The starting design is an antibody Fv directed at a sulfate permease and related transporter (MFS superfamily) from Gynuella sunshinyii. The target sequence may be a single domain of that protein.

Target: MGNTFNVPCPEMMGINNVDEIKNLLTEAIDSHSDIALQLASVNKIDTTAVQLLIALKQKLESQNNRLILSEPSEQVLKVVKLLGVNTLLGLVD

Starting design: VH: QVQLQQPGTELVNPGASLKMSCKTSGYTFTSYFIHWVKQTPGQGLEWIGAIYPGSGSTSYSQKFKGKATLTTDTSSSTAYMQLSSLTSEDSAVYYCARSTNVALDYWGQGTSVTVSS VL: QIVLTQSPSSLAVSVGEKVTLSCKSSQSLLIKAIKKNLLAWYQQKSGRSPKLLLHWASKRASGVPDRFTGSGSGTDFTLTISSVKAEDLAVYYCQQSVFDPWTFGGGTKLEIK

Here is the predicted structure of the unmutated complex.
């Protein structure tokens, strides 16, 4: 406890780079730490990526670790809110 | 523009507690971590901890667990750090800073704390 | 925790000279999946708060002159000032943000002859 692994996300998060996203999330899970995803650079996100974030959150919680989404852009917030998962992901309405 | 405003100086008695403020403006307070950093001439820059105002989640350096408590007031966009059981070793400059891309891009001006000897 | 060791502890140079500052980490700062290093550099002038110079080891923050460049990966990092100016008198710190606790190097004091 006391370790948070900080993981910066790429500018595009979606079907076209799903392997990169999966590798990033695997590296996060393998850290065995709380995870802070840094979303400052993310300017486009699709449904596939949001589903992966939800799966990451559930996996981390099963291990008693937290997921924190930091610096979500207006576009990320819009997509997450449109999908109705903003509260699930710990983001304000 | 992004600003983090801190009081300039605090003079306190040994054994007391001190709660210092970091008032922010110019950005969405709940979307960024606020970090606290101690600076002394002999020990340089030391990370105290961070708080995410959107959830209240905190992380502390082990050295400062039990010494520092981080809180926020989202209605006033203000972060706070409380230091307990003050000693002369707590005399330092304390900064609050916002992070972006896991770097500290905006810093307060610092609060100079002097614990009277 | 991750220890950052900066060298030299201080140096003095003339205006116009090239300066190279070292930061070495006890652990790799590379996030493999994205090939990015979570290493930042700060400049602190006397009486002032630190100012972010570089993040991602090599990306300049907004408004930072291009004479400041960063390089390195993994455990060995360098800040280079290609032609030092008088206003570069400061202490320079490196900092890692891969894991909490975030840690800083001990600093390098740059003096102008």
């Amino acid at each position: 406890m006391g370790n948070t692994f900080n993981v910066p996300c790429p500018e595009m998060m979606g079907i076209n780079n799903v392997d990169e996203i999966k590798n990033l999330l695997t590296e996060a899970i393998d850290s065995h730490s709380d995870i802070a995803l840094q979303l400052a650079s993310v300017n486009k996100i699709d449904t596939t990526a949001v589903q992966l974030l939800i799966a990451l959150k559930q996996k981390l919680e099963s291990q008693n670790n937290r997921l924190i989404l930091s610096e979500p852009s207006e576009q990320v917030l819009k997509v997450v809110k449109l999908l109705g998962v903003n509260t699930l992901l710990g983001l304000v309405d | 523009q992004v600003q983090l405003q801190q009081p300039g100086t605090e003079l306190v008695n040994p054994g007391a507690s001190l709660k210092m403020s970091c008032k922010t403006s110019g950005y969405t307070f709940t979307s960024y971590f606020i970090h606290w950093v101690k600076q002394t001439p002999g020990q340089g820059l030391e990370w105290i901890g961070a708080i995410y105002p959107g959830s209240g989640s905190t992380s502390y350096s082990q050295k400062f667990k039990g010494k520092a408590t981080l809180t926020t007031d989202t209605s006033s966009s203000t972060a706070y750090m409380q230091l307990s059981s003050l000693t002369s070793e707590d005399s330092a400059v304390y900064y609050c800073a916002r992070s972006t891309n896991v770097a500290l891009d905006y810093w307060g001006q610092g609060t100079s704390v002097t614990v009277s000897s | 925790q991750i220890v950052l060791t900066q060298s030299p502890s201080s140096l003095a140079v003339s205006v116009g000279e090239k300066v190279t500052l070292s930061c070495k980490s006890s652990q790799s700062l590379l996030i493999k999946a994205i090939k990015k290093n979570l290493l930042a550099w700060y400049q602190q002038k006397s009486g002032r708060s630190p100012k972010l110079l570089l993040h991602w080891a090599s990306k300049r923050a907004s408004g930072v002159p291009d004479r400041f460049t960063g390089s390195g990966s993994g455990t060995d990092f360098t800040l280079t000032i290609s032609s030092v100016k008088a206003e570069d008198l400061a202490v320079y710190y490196c900092q890692q943000s891969v894991f909490d606790p975030w840690t800083f190097g001990g600093g390098t004091k740059l003096e102008i002859k």

Binder residues are marked HC (heavy chain) or LC (light chain) and numbered sequentially along each chain; unmarked residues in contact descriptions are the target's. The LC lies along the target's strand from Thr4 to Pro8 and reaches the helix bearing Asn23, Leu24 and Glu27. The HC covers the strand from Arg66 to Ser70 and the adjoining loop at Glu71. All structures and binding effects here are computed, and only experiments could confirm them.

## Design 1: LC 38

What does replacing LC leucine 38 with histidine do?

Prediction: The design is expected to be a much weaker binder. LC Leu38, in CDR-L1, rests against Asn6 and Pro8. The variant has no reliable pose, but a polar ring plausibly suits the proline's hydrocarbon surface less well than leucine.

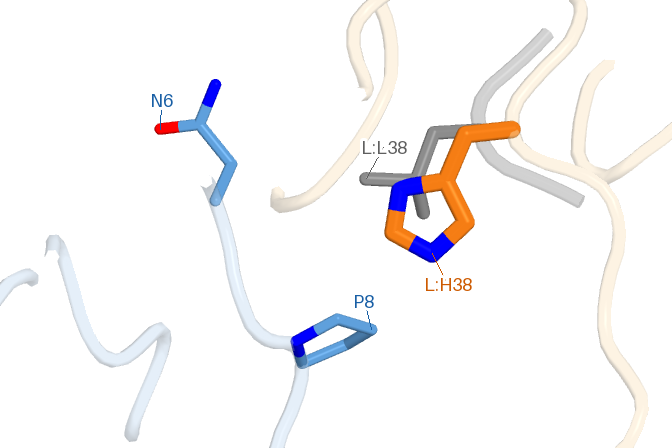
LC leucine 38 to histidine near target Asn6 and Pro8, with the old side chain gray, the new one orange and target residues blue. The close-ups each come from a single predicted structure, whose polar contacts are dashed; the text goes by what most predictions agree on, which may be fewer bonds.

## Design 2: LC 98

How does LC valine 98 to proline fare?

Prediction: Predicted affinity decreases sharply. LC Val98, in CDR-L3, touches Phe5 and shares a backbone hydrogen bond with Asn6. The new placement is uncertain, but proline lacks an amide hydrogen and restricts the backbone, either of which could disrupt this pairing.

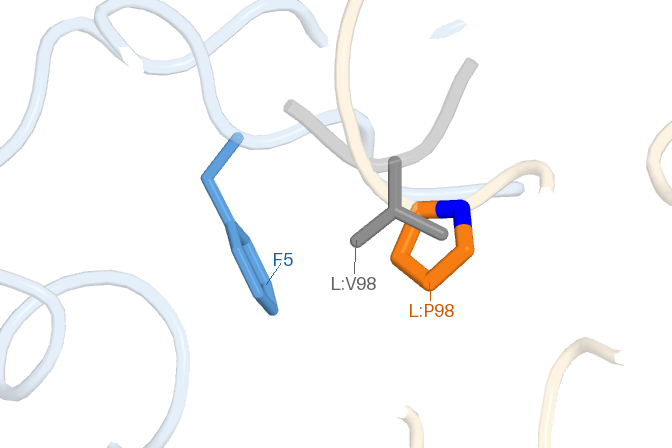
LC valine 98 to proline beside target Phe5.

## Design 3: LC 99

What follows from LC phenylalanine 99 to leucine?

Prediction: The design is predicted to bind worse. LC Phe99 lies against the target's Phe5 and Ser31. Leucine may cover them less fully than a flat ring, though the model is too uncertain to show this.

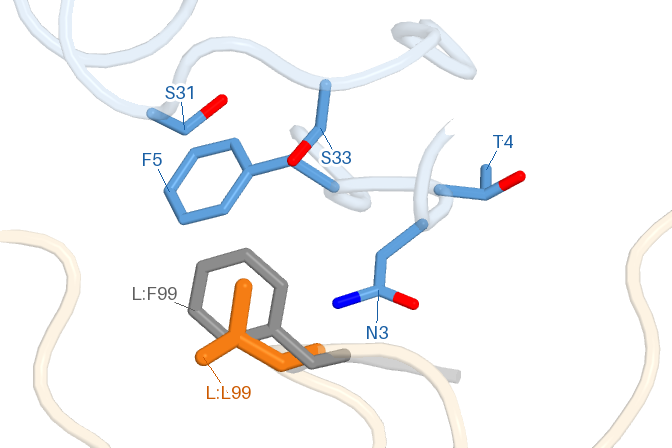
LC phenylalanine 99 to leucine near target Phe5 and Ser31.

## Design 4: HC 32

What is the effect of HC tyrosine 32 to tryptophan?

Prediction: Predicted affinity decreases. HC Tyr32, in CDR-H1, leans on Glu71. The larger ring may fit poorly there, but no dependable pose is available to confirm it.

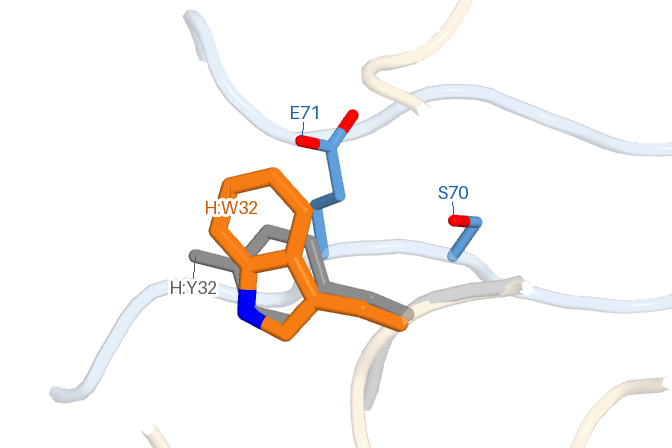
HC tyrosine 32 to tryptophan near target Ser70 and Glu71, with the variant laid onto the earlier design's pose.

## Design 5: HC 31

What happens with HC serine 31 to histidine?

Prediction: This design is predicted to bind much better and becomes the incumbent, the best so far and the basis for further replacements. Serine offers only a backbone hydrogen bond with Glu71. Histidine keeps it, meets Pro72 and Asp93, and hydrogen-bonds to the Val92 backbone. Its reach toward the target's C-terminal loop probably explains the gain.

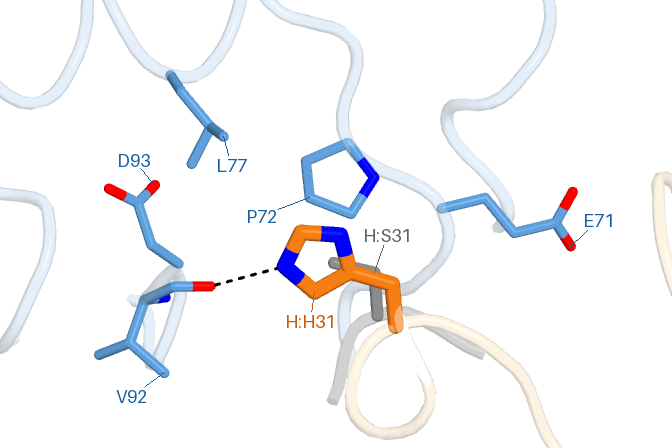
HC serine 31 to histidine among target Glu71, Pro72, Val92 and Asp93.

## Design 6: HC 30 and LC 38

How do HC threonine 30 to serine and LC leucine 38 to proline fare together?

Prediction: The pair is predicted to bind much worse. In the incumbent, HC Thr30 only grazes Asp93, while LC Leu38 sits against Pro8. The variant cannot be placed reliably. Losing the leucine is the likelier cause given design 1, but the effects are not separated.

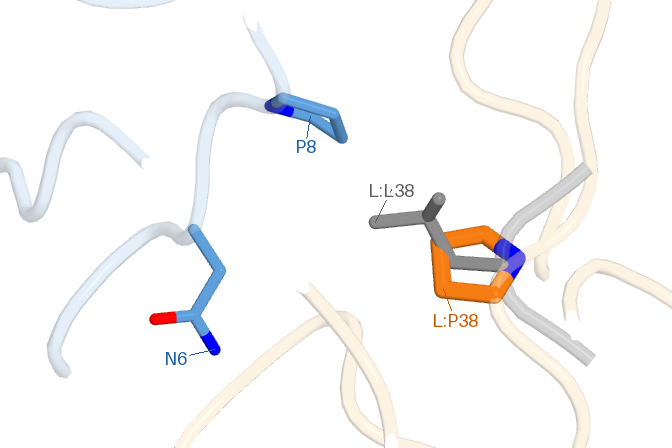
LC leucine 38 to proline near target Asn6 and Pro8.

## Design 7: LC 34 and 98

What comes of LC isoleucine 34 to threonine with LC valine 98 to leucine?

Prediction: Predicted affinity decreases greatly. LC Ile34 nestles against Pro8, Pro10 and Leu24, whereas the smaller, more polar threonine merely brushes Pro8, Glu20 and Leu24. LC Leu98 retains valine's contacts, and HC His31 loses touch with Asp93. Poorer hydrophobic contact at LC 34 is a plausible cause, though not an isolated one.

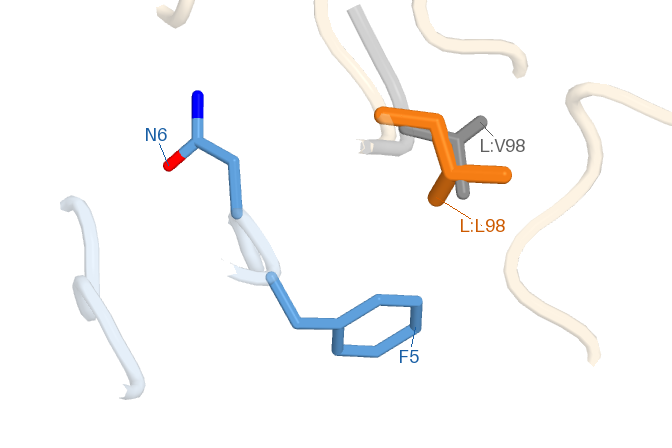
LC valine 98 to leucine beside target Phe5 and Asn6.

## Design 8: LC 31

What does LC isoleucine 31 to valine do?

Prediction: A much weaker binder is expected. LC Ile31 contacts Phe5, and valine, one carbon smaller, may fall short of that ring. With the new pose unresolved, the contacts do not explain so large an effect.

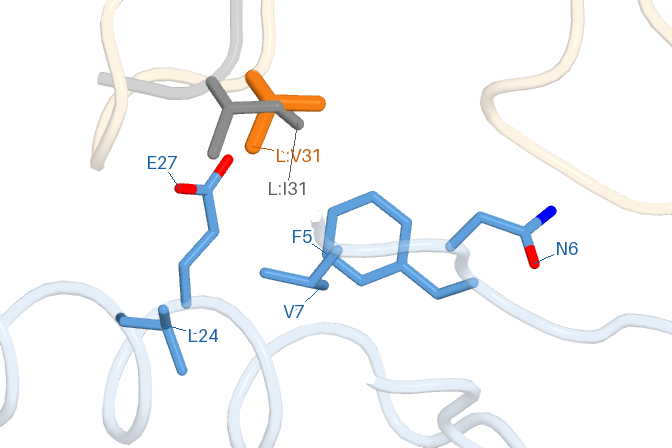
LC isoleucine 31 to valine near target Phe5, Val7 and Leu24.

## Design 9: HC 57

How does HC serine 57 to glycine affect binding?

Prediction: The design is predicted to bind far worse. HC Ser57, in CDR-H2, hydrogen-bonds to Arg66. Glycine removes the hydroxyl and may loosen the loop, although the variant's position is uncertain.

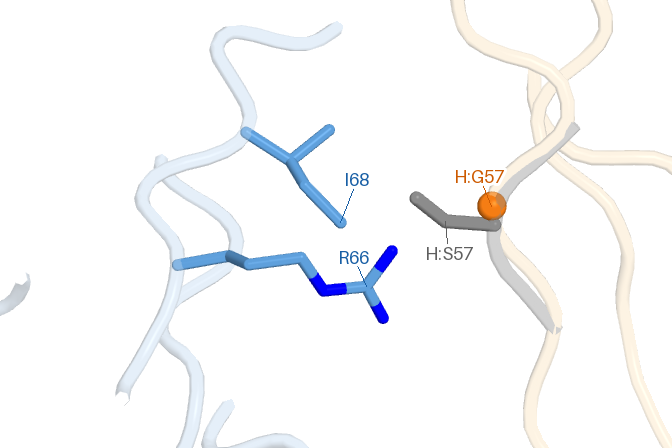
HC serine 57 to glycine near target Arg66 and Ile68.

## Design 10: HC 101, HC 102 and LC 98

What results from HC asparagine 101 to lysine, HC valine 102 to glutamate and LC valine 98 to isoleucine?

Prediction: Predicted affinity increases, making this the incumbent. In CDR-H3, HC Lys101 trades asparagine's hydrogen bond to Ser41 for contact with Ala40 and keeps its backbone bond to Glu71. HC Glu102 touches Pro8 and Gln38 as valine does, and LC Ile98 preserves the Phe5 and Asn6 contacts. Elsewhere, LC Ile31 gains Val7 and HC His31 loses Asp93. These modest shifts single out no cause.

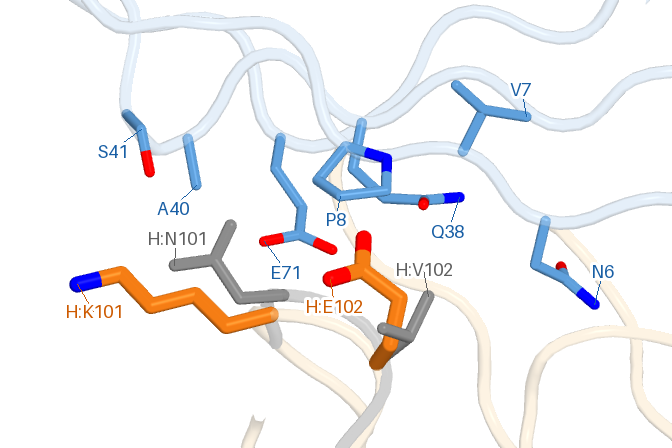
HC asparagine 101 to lysine and HC valine 102 to glutamate near target Pro8, Gln38, Ala40, Ser41 and Glu71.

## Design 11: HC 57, 101 and 102

What about HC serine 57 to aspartate, HC lysine 101 to arginine and HC glutamate 102 to tyrosine?

Prediction: The combination is expected to be a much weaker binder. HC Asp57 scarcely reaches Ile68, which serine contacts in the incumbent. HC Arg101 bonds to Ser41 but gives up Ala40 and Glu71. HC Tyr102 adds contacts with Asn6 and Val7 and bonds to the Val7 and Gln38 backbones. Meanwhile, HC Tyr52 loses Ile68 and Leu69, and HC His31 loses Pro72, suggesting that a bulkier CDR-H3 unseats neighboring loops.

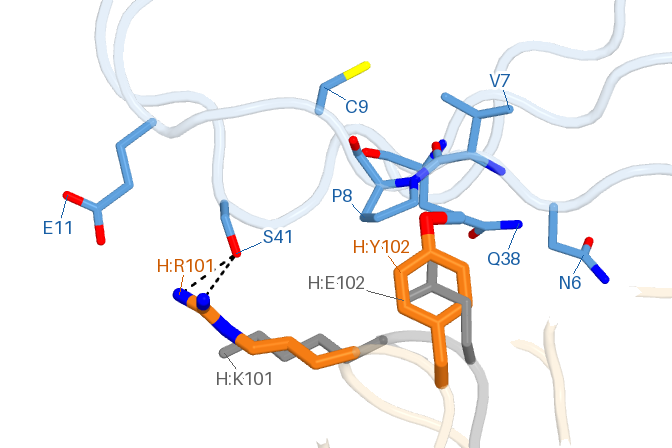
HC glutamate 102 to tyrosine and HC lysine 101 to arginine near target Asn6, Val7, Pro8, Gln38 and Ser41.

## Design 12: HC 31

What does HC histidine 31 to serine do in this incumbent?

Prediction: Predicted affinity decreases. The backbone bond with Glu71 survives, but the Pro72 contact and Val92 bond disappear. HC Tyr52 and HC Ser57 also lose their hold on Ile68. As in design 5, a larger side chain here appears to help anchor the HC.

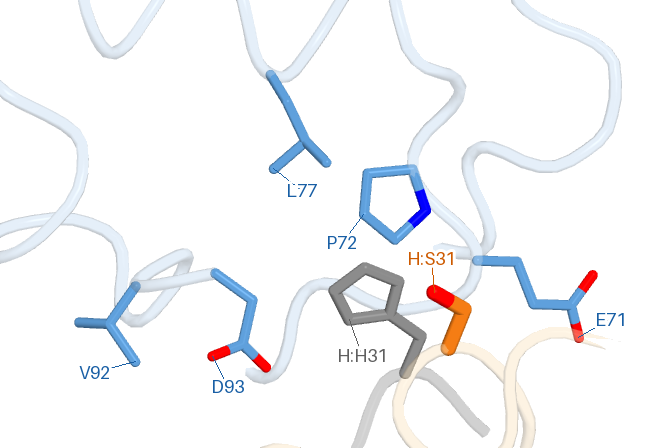
HC histidine 31 to serine near target Glu71, Pro72 and Val92.

## Design 13: HC 57

How does HC serine 57 to aspartate fare alone?

Prediction: It is predicted to bind better and becomes the incumbent. Aspartate keeps serine's contact with Ile68 and adds a salt bridge to Arg66, so complementary charge is the likely benefit. The loss in design 11 therefore probably involves its CDR-H3 replacements.

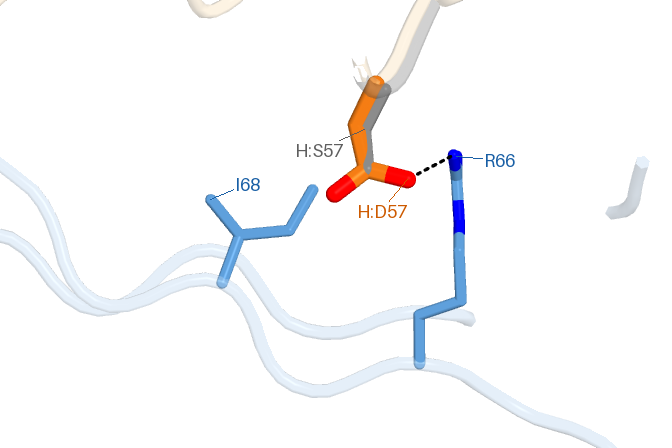
HC serine 57 to aspartate beside target Arg66 and Ile68.

## Design 14: HC 102

What does HC glutamate 102 to tyrosine do by itself?

Prediction: The design is predicted to bind much worse. Tyrosine extends beyond Pro8 and Gln38 to Asn6 and Val7, and hydrogen-bonds to the Ala36 and Gln38 backbones. However, HC Phe33 loses Ala36, and HC Tyr52 again loses Ile68 and Leu69. The ring seems to make its contacts at its neighbors' expense.

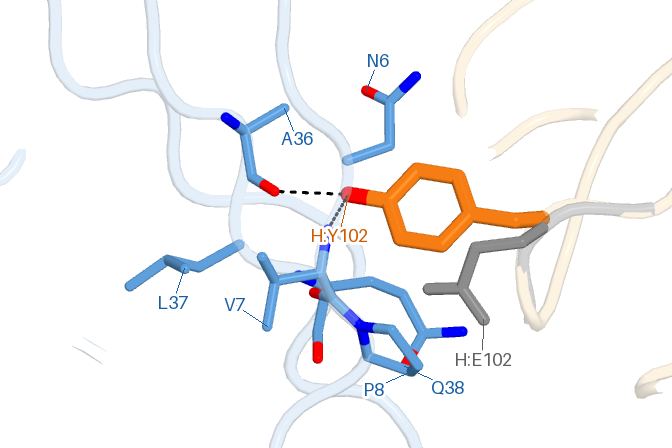
HC glutamate 102 to tyrosine among target Asn6, Val7, Pro8, Ala36 and Gln38.

## Design 15: HC 30, HC 100 and LC 34

What follows from HC threonine 30 to tyrosine, HC threonine 100 to alanine and LC isoleucine 34 to tryptophan?

Prediction: A weaker binder is expected. HC Tyr30 lies against Val92 and Asp93 but forfeits threonine's bond to the Asp93 backbone. HC Ala100 cannot keep the hydrogen bond to Glu71. LC Trp34 bonds to the Pro8 backbone and reaches Pro10 and Glu20, but leaves Leu24. The losses may outweigh the added surface, though no replacement can be blamed individually.

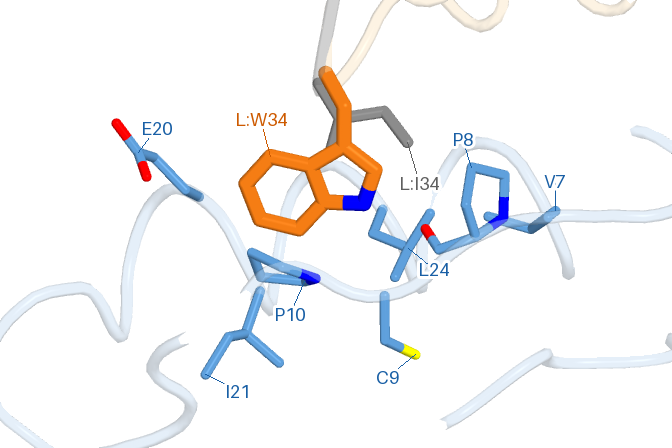
LC isoleucine 34 to tryptophan near target Pro8, Pro10, Glu20 and Leu24.

## Design 16: HC 52, HC 102 and LC 100

How do HC tyrosine 52 to asparagine, HC glutamate 102 to tryptophan and LC aspartate 100 to isoleucine fare?

Prediction: Predicted affinity decreases steeply, and no trustworthy pose emerges. HC Tyr52 covers Ile68 and Ser70 and bonds to the Leu69 backbone, a span asparagine is unlikely to match. Tryptophan may crowd the site by Pro8 and Gln38. Isoleucine cannot make the side-chain hydrogen bonds that LC Asp100 forms with Thr4 and Asn6. Any of these could contribute.

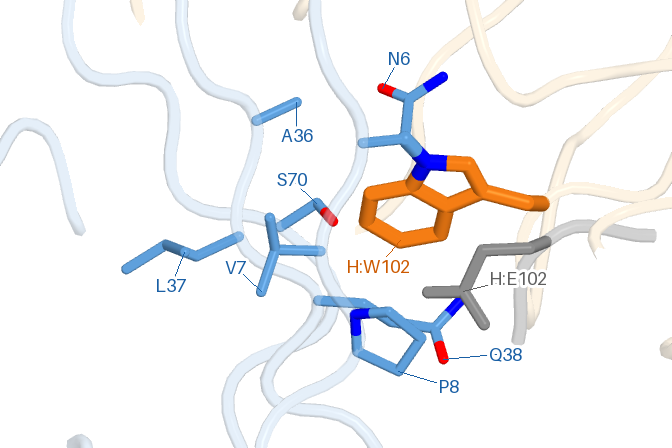
HC glutamate 102 to tryptophan near target Pro8, Ala36 and Gln38.

## Design 17: HC 59

What is the effect of HC serine 59 to glutamine?

Prediction: The design is predicted to bind worse. Glutamine settles against Thr4, which serine hardly reaches, and LC Asp100 gains contacts with Asn3 and Thr4. But HC Thr58 loses its backbone bond to Arg66, HC Lys101 loses Ala40 and Glu71, and HC Glu102 approaches the like-charged Glu71. The longer side chain may shift the HC unfavorably.

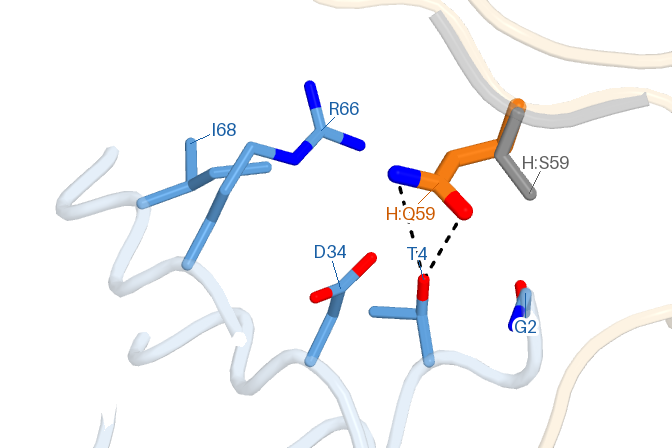
HC serine 59 to glutamine near target Thr4, Arg66 and Ile68.

## Design 18: HC 31 and LC 100

What happens with HC histidine 31 to tyrosine and LC aspartate 100 to histidine?

Prediction: This design is expected to be a stronger binder and becomes the incumbent. HC Tyr31 keeps the Glu71 backbone bond and Pro72 contact, and exchanges histidine's bond to Val92 for broad contact with Leu77, Leu91, Val92 and Asp93. LC His100 retains the Thr4 backbone pairing and Asn6 bond but drops the side-chain bond to Thr4. HC Thr30 now bonds to the Val92 backbone and LC Trp102 touches Asn6, while HC Thr100 and LC Ser97 lose their bonds to Glu71 and Asn6, respectively. Tyrosine's hydrophobic contacts are a plausible source of the gain, but neither replacement is tested alone.

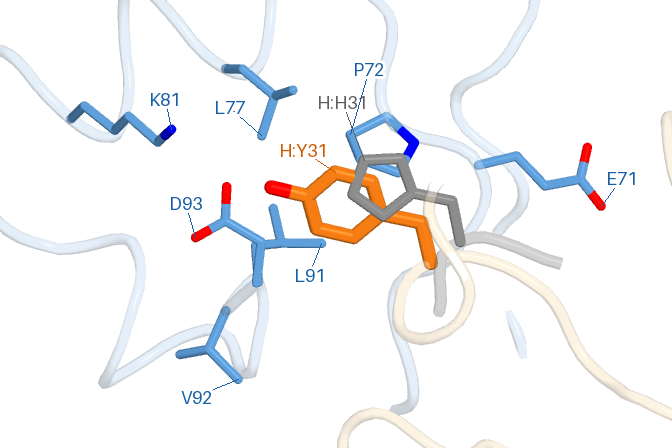
HC histidine 31 to tyrosine among target Pro72, Leu77, Leu91, Val92 and Asp93.

## What the target favors

Design 18 is the best overall, with a confidently modelled interface and much higher predicted affinity than the start. It carries HC Tyr31, HC Asp57, HC Lys101, HC Glu102, LC Ile98 and LC His100.

Final design: VH: QVQLQQPGTELVNPGASLKMSCKTSGYTFTYYFIHWVKQTPGQGLEWIGAIYPGSGDTSYSQKFKGKATLTTDTSSSTAYMQLSSLTSEDSAVYYCARSTKEALDYWGQGTSVTVSS VL: QIVLTQSPSSLAVSVGEKVTLSCKSSQSLLIKAIKKNLLAWYQQKSGRSPKLLLHWASKRASGVPDRFTGSGSGTDFTLTISSVKAEDLAVYYCQQSIFHPWTFGGGTKLEIK

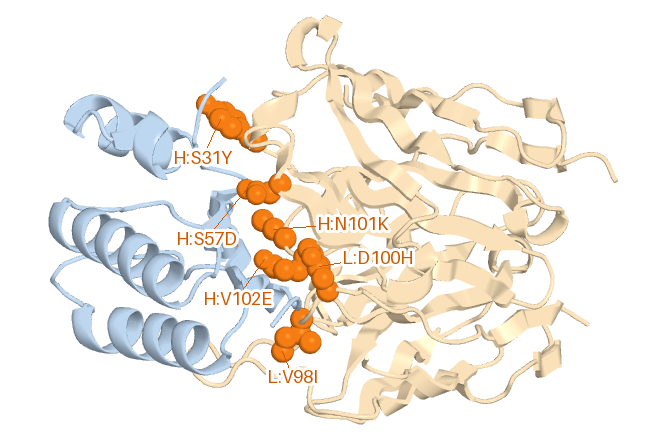
The final complex, with the target pale blue, the binder pale orange and side chains that differ from the start as orange spheres.

Along the target's N-terminal strand, the predictions favor hydrophobic cover for Phe5 and Pro8 from LC Ile31, LC Ile34, LC Leu38 and LC Phe99. They also favor retaining the backbone pairing with Thr4 and Asn6, through a polar residue at LC 100 and valine or isoleucine at LC 98.

On the HC side, they favor a ring at HC 31 reaching Pro72 and the C-terminal loop, aspartate at HC 57 facing Arg66, and tyrosines kept at HC 32 against Glu71 and HC 52 over Ile68 and Ser70. HC Lys101 and HC Glu102 are supported only as part of a combination.

The predictions argue against smaller or more polar side chains at the LC's hydrophobic contacts, proline at LC 98, glycine at HC 57, glutamine at HC 59 and large aromatics at HC 102. Added contacts appear most useful when the neighboring loops stay seated on the target.